# Reading the interface between an antibody Fv and RelE

The target is the mRNA interferase RelE, from the Terrabacteria group: MNYQINFIPEALTDMKKLDHSVRPQVVKGIQKVSQNPVSIYQGGYGKPLGNKDDSNLTGLFKIKFRGIGIRVVYSVEEKQGVMTIIIVSVRADNQVYQEASKRKSKHNL

The starting binder is an antibody Fv: VH: QVQLVQSGAEVKKPGSSVKVSCKASGGIFENYIYHWVRQAPGQGLEWIGRIFLLLGILNYNQKFKGRATITADKSTSTAYMELSSLRSEDTAVYYCARSDRPIGGLFEYWGQGTLVTVSS VL: QIQLTQSPSSLSASVGDRVTITCSASSSVLNVYWYQQKPGKAPKAWIYYTSNLQSGVPSRFSGSGSGTDYTLTISSLQPEDFATYYCQQYDFTSSTFGGGTKVEIK

The site on RelE spans the N-terminal loop and strand (Met1 to Phe7), a helical surface including Leu12, Met15, Lys16 and Val27, and the loop around Gln80. Binder residues are labelled heavy or light and numbered sequentially along each chain.

All structures and binding effects here are computed, not measured. Each variant is compared with the parent sequence, the best design so far, which changes only when mutations are carried forward.

## Light CDR3

Light Phe92, which rests against target Ile5 and Gln31, changes to Asn. Were the binder to take on this mutation, the predicted result would be a large improvement in binding. Asn92 hydrogen-bonds to target Ser34, suggesting that a small polar group suits this spot better than a ring. The mutation is carried forward.

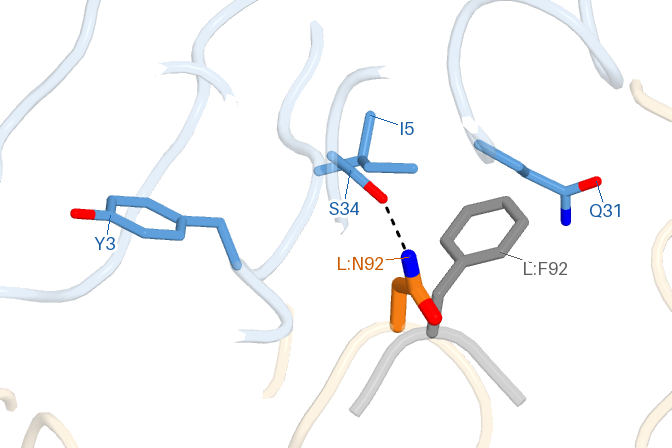
Light Phe92 to Asn, with the old side chain gray, the new one orange, and target Tyr3, Ile5, Gln31 and Ser34 blue. Throughout, dashed lines are the polar contacts of just the one model drawn; the description keeps to bonds found in a majority of the models.

Next door, light Asp91 to His replaces a side chain lying against target Asn2. Under this mutation, predicted affinity goes down. His91 hydrogen-bonds to the backbone of that asparagine, but perhaps the bond cannot offset the cost of accommodating a ring.

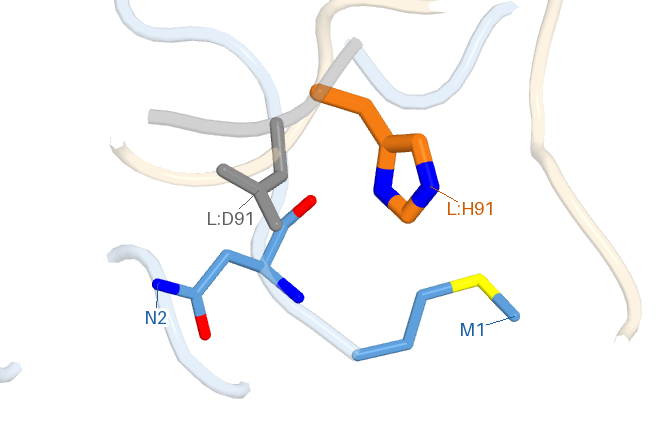
Light Asp91 to His, beside target Met1 and Asn2.

## The CDR2 loops

Heavy Leu55 to Ile comes with light Tyr49 to Arg. The leucine touches target Phe7, Met15 and Val27, and the tyrosine target Gln80 and Val82. With both mutations, the binder likely ranks below the parent sequence. Ile55 keeps the same partners, while Arg49 trades packing for a hydrogen bond to target Gln80. Either altered branching or the missing ring could be responsible.

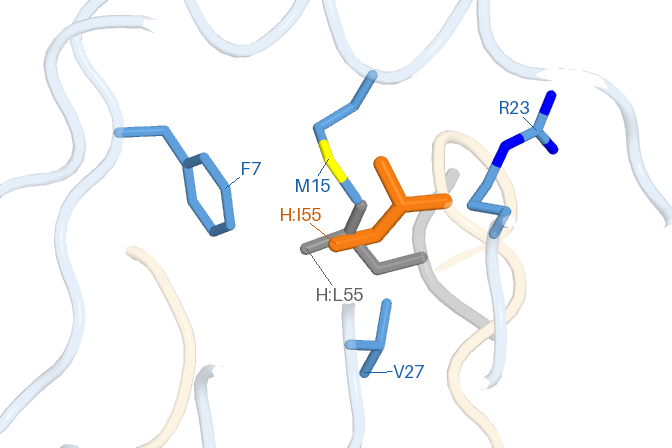
Heavy Leu55 to Ile, with target Phe7, Met15, Arg23 and Val27.

Heavy Leu55 to Phe alters the same hydrophobic contact on its own. The expected result would be a large loss of binding. The ring additionally reaches target Leu12, but the salt bridge between heavy Glu30 and target Lys16 disappears. Extra bulk may push the neighboring loops out of position.

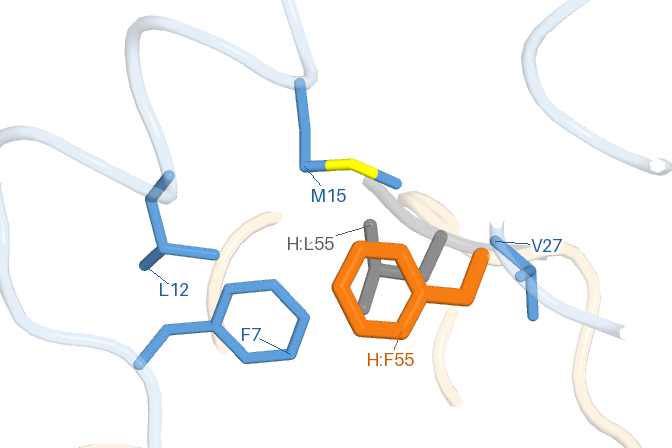
Heavy Leu55 to Phe, among target Phe7, Leu12, Met15 and Val27.

## Around the target's N-terminus

Heavy Pro102 to Arg is paired with light Leu30 to Phe. The proline grazes target Asn6 and Phe7, while the leucine contacts target Tyr3 and Gly81. Under this pair, modelled affinity goes up. Arg102 lies along target Gln4 and Asn6, Phe30 adds target Met1 and Gln80, and heavy Arg101 gains a hydrogen bond to the target Phe7 backbone. Broader coverage plausibly helps, though neither mutation can be credited alone. Both are carried forward.

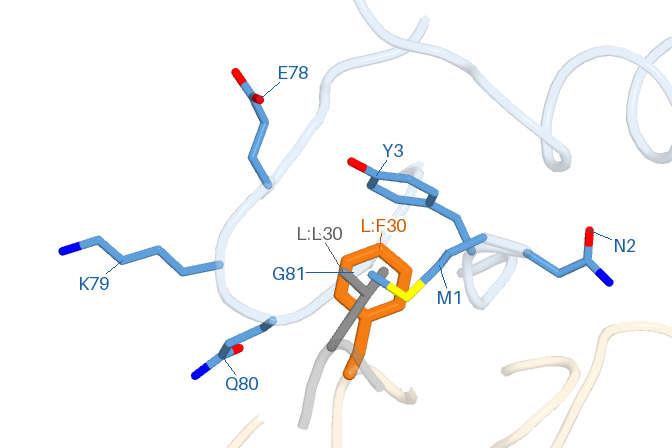
Light Leu30 to Phe, with target Met1, Tyr3, Gln80 and Gly81.

Light Ser28, which only brushes target Met1, changes to Ala. With this mutation, the binder likely ranks alongside the parent sequence. Alanine is equally peripheral, so the hydroxyl seems dispensable.

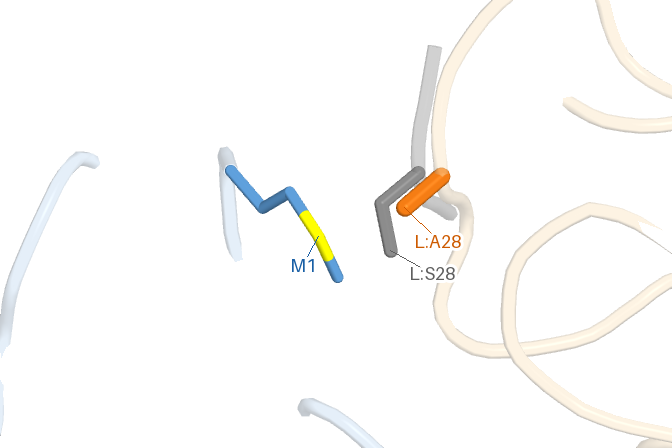
Light Ser28 to Ala, near target Met1.

Heavy Gly104 to Ala adds a methyl group where the binder's backbone hydrogen-bonds to target Gln4. Were the binder to adopt it, the computed result would be a large loss of binding. That bond vanishes, as does a backbone pairing between heavy Ile103 and target Ile5, although light Asn92 gains hydrogen bonds. The loop may depend on glycine's compactness or conformational freedom.

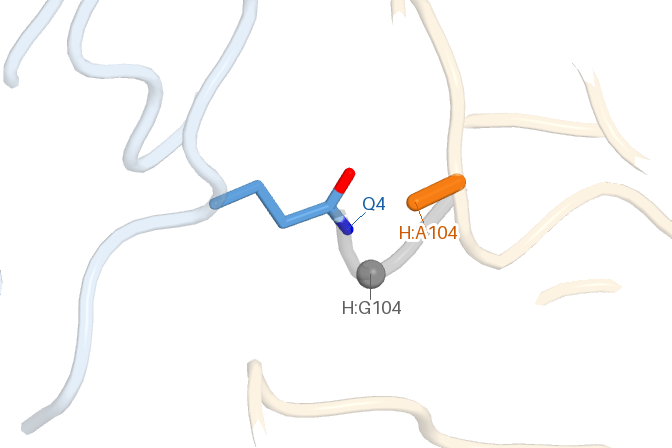
Heavy Gly104 to Ala, beside target Gln4.

Light Asp91, now in only slight contact with target Asn2, changes to Asn. Under this mutation, predicted affinity holds steady. The amide sits more closely against the same neighbor, and the negative charge appears unnecessary when size is preserved.

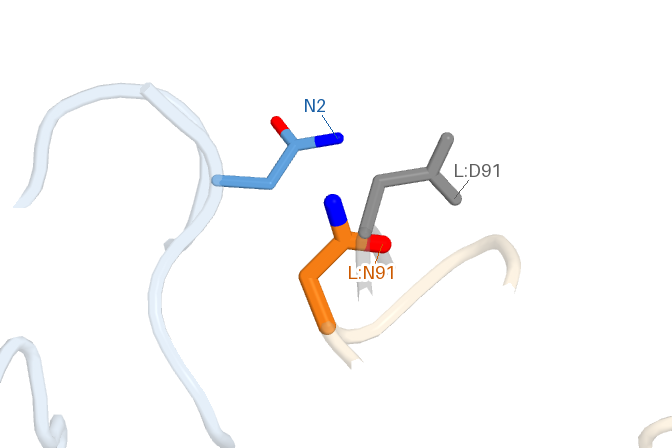
Light Asp91 to Asn, next to target Asn2.

## The target's Leu12 and Tyr3 patches

Heavy Arg101 to Ile accompanies light Phe30 to Tyr. The arginine bonds to the target Phe7 backbone and touches target Phe7, Pro9 and Leu12; the phenylalanine covers target Met1, Tyr3, Gln80 and Gly81. With both mutations, the binder likely falls below the parent sequence. Ile101 pairs backbone to backbone with target Phe7 but leaves Pro9, while Tyr30 keeps the ring's partners. These contacts reveal no clear cause.

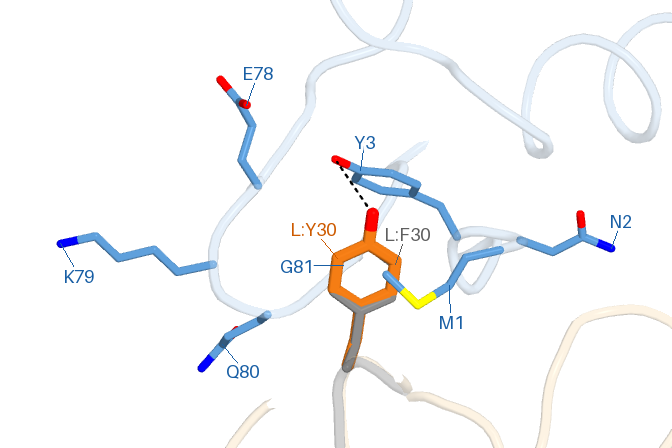
Light Phe30 to Tyr, with target Met1, Tyr3, Gln80 and Gly81.

Heavy Phe52 to Asn removes a ring that just skims target Leu12. The predicted result would be a loss of binding. Asn52 makes no consistent target contact, and heavy Ile57 comes away from target Val27. The ring may therefore work indirectly, by bracing its loop.

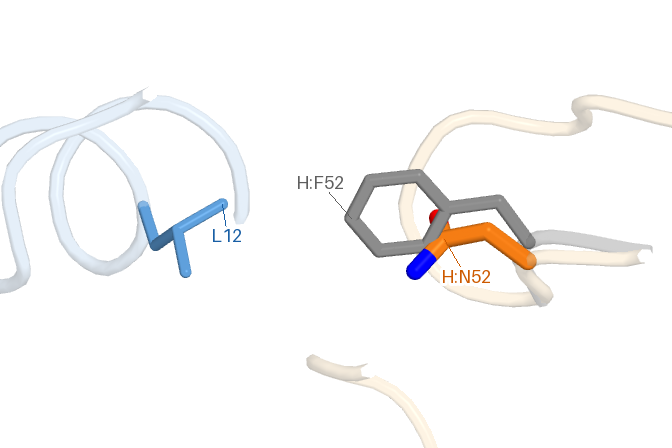
Heavy Phe52 to Asn, near target Leu12.

Light Phe30 to Trp enlarges the ring over target Tyr3, while light Tyr33 to Lys replaces a hydrogen-bond partner of target Gln4. Under these mutations, computed affinity drops sharply. Trp30 retains the packing and bonds to the target Asn2 backbone, but Lys33 hardly reaches target Gln4, and light Asn31 loses its bond to the target Gln80 backbone. Lost polar contacts or crowding could each contribute.

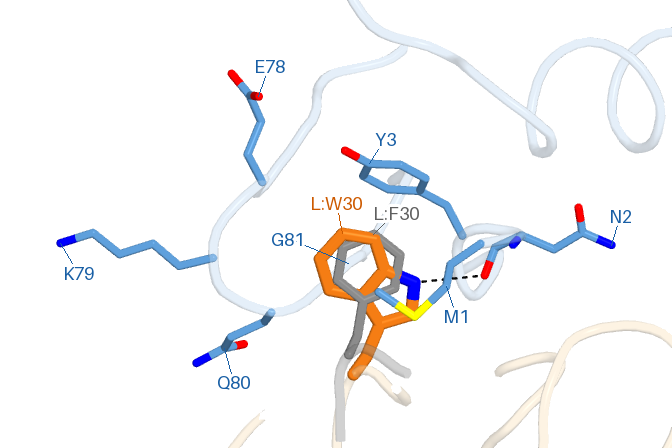
Light Phe30 to Trp, with target Met1, Asn2, Tyr3 and Gln80.

Heavy Arg101 to Ile now appears alone, again replacing the side chain against target Phe7, Pro9 and Leu12. With it, the binder likely ranks level with the parent sequence. Ile101 pairs with the target Phe7 backbone and keeps Leu12, so arginine's charge seems unnecessary. This points to light Tyr30, with its added hydroxyl, as the liability in the earlier pair.

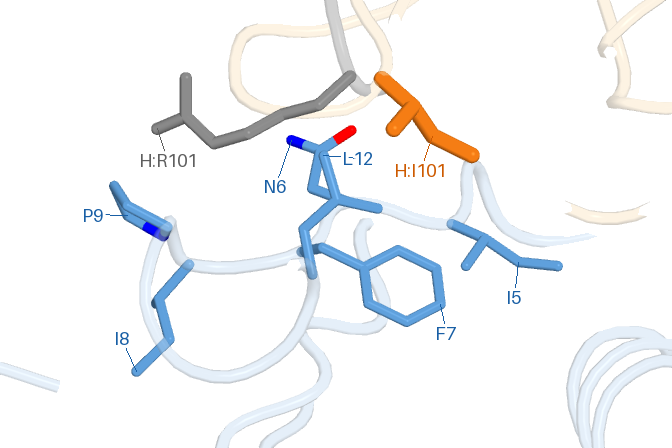
Heavy Arg101 to Ile, with target Phe7, Pro9 and Leu12.

Heavy Arg101 to Pro starts from those same arginine contacts. Were the binder to take it on, the expected result would be improved binding. Pro101 makes the contacts that isoleucine did, but now the backbones of heavy Arg102 and Gly104 both hydrogen-bond to target Asn6, while heavy Ile103 loses its pairing with target Ile5. Proline restricts backbone rotation and may hold the loop in a favorable shape. It is carried forward.

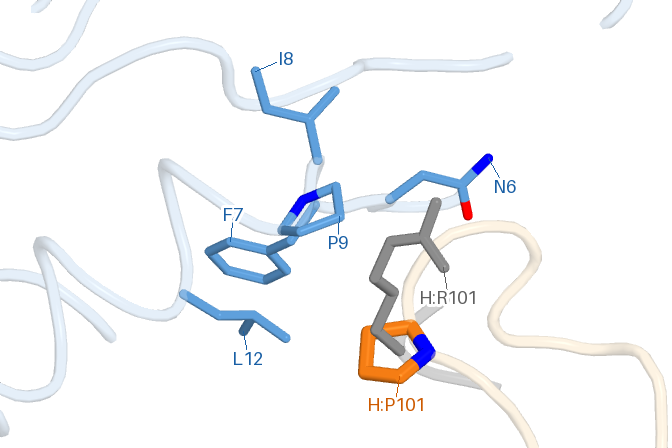
Heavy Arg101 to Pro, with target Asn6, Phe7, Pro9 and Leu12.

Heavy Asn31, at the fringe of target Leu12 and Lys16, changes to His. Under this mutation, modelled affinity is essentially unchanged. Histidine also stays at the margin, probably too loosely engaged to matter.

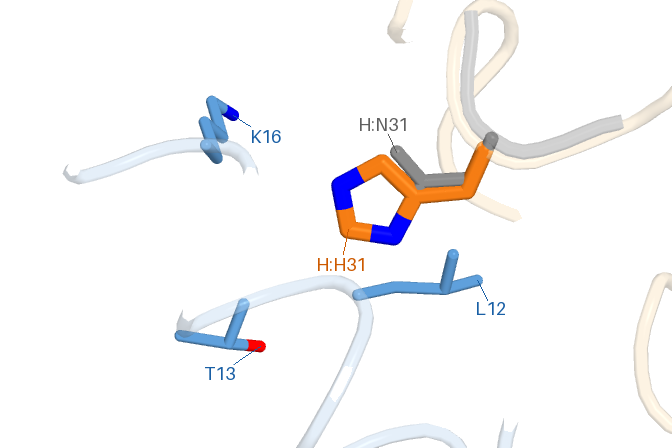
Heavy Asn31 to His, near target Leu12, Thr13 and Lys16.

## The CDR3 loops along the target strand

Heavy Gly104 to Tyr comes with heavy Gly105 to Ala. The first glycine bonds through its backbone to target Asn6, and the second grazes target Gln4. With both replaced, the binder likely ranks below the parent sequence. Tyr104 keeps the bond and leans on target Gln4, which light Asn92 no longer contacts; Ala105 remains marginal. Reduced flexibility or crowding is plausible, though the two effects cannot be separated.

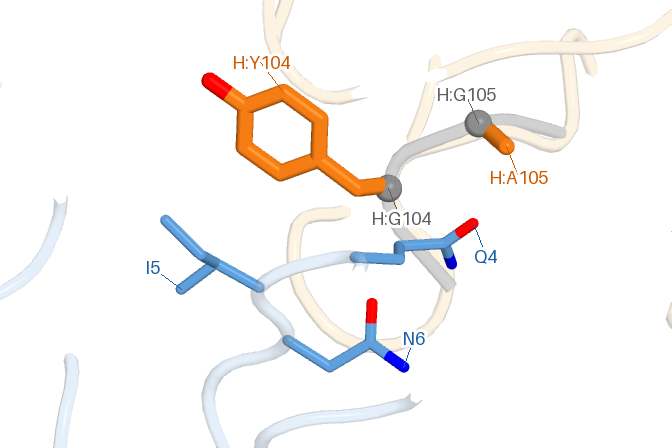
Heavy Gly104 to Tyr and Gly105 to Ala, along target Gln4, Ile5 and Asn6.

Heavy Ile103 to Leu accompanies light Asn92 to Pro. The isoleucine lightly touches target Gln4 and Asn6, while the asparagine now hydrogen-bonds to the backbone of target Tyr3 and Ile5. The predicted result would be weaker binding. Leu103 stays peripheral, Pro92 offers only packing against target Asn2 and Ile5, and heavy Arg102 loses its bond to target Asn6. Losing asparagine's amide is a reasonable explanation, but it is not isolated here.

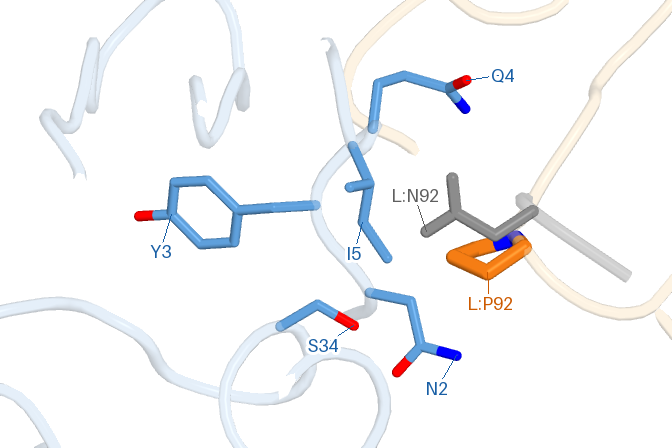
Light Asn92 to Pro, with target Asn2, Tyr3, Gln4, Ile5 and Ser34.

## The whole interface

The best design combines light Phe92 to Asn, light Leu30 to Phe, heavy Pro102 to Arg and heavy Arg101 to Pro. It is predicted to bind far better than the start, with a confidently modelled interface.

Its sequence is: VH: QVQLVQSGAEVKKPGSSVKVSCKASGGIFENYIYHWVRQAPGQGLEWIGRIFLLLGILNYNQKFKGRATITADKSTSTAYMELSSLRSEDTAVYYCARSDPRIGGLFEYWGQGTLVTVSS VL: QIQLTQSPSSLSASVGDRVTITCSASSSVFNVYWYQQKPGKAPKAWIYYTSNLQSGVPSRFSGSGSGTDYTLTISSLQPEDFATYYCQQYDNTSSTFGGGTKVEIK

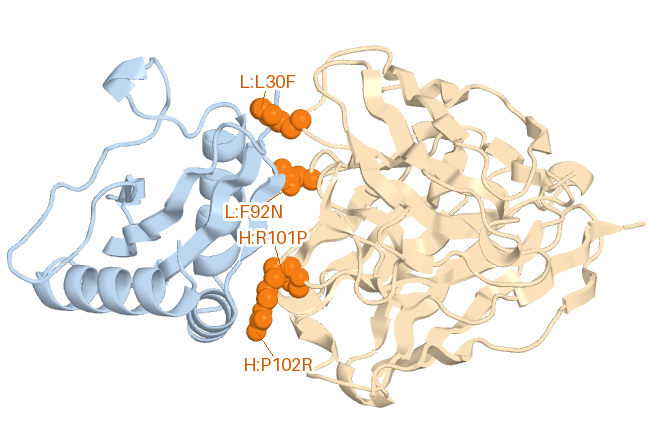
The final complex, with RelE pale blue, the binder pale orange, and side chains that differ from the start as orange spheres.

The predictions favor a binder that hydrogen-bonds along RelE's N-terminal segment. A small amide at light 92 meets the target backbone, and light Tyr33 and Tyr49 engage target Gln4 and Asn6. Heavy Pro101, Arg102 and Gly104 present their backbones to target Asn6 and Phe7, apparently combining a rigid residue with a flexible one.

On either side, they favor hydrophobic groups of matched size: leucine at heavy 55 against the helices, phenylalanine at heavy 52 as a probable support, and phenylalanine at light 30 over target Tyr3. Heavy Glu30 adds a salt bridge to target Lys16. Light 28 and heavy 31 tolerate the mutations tried, and light 91 accepts Asn.

They disfavor phenylalanine at heavy 55 or light 92, histidine at light 91, replacement of heavy Gly104 and, less certainly, rings larger than phenylalanine at light 30. An added contact is worth little in these models when it disturbs the polar contacts around it.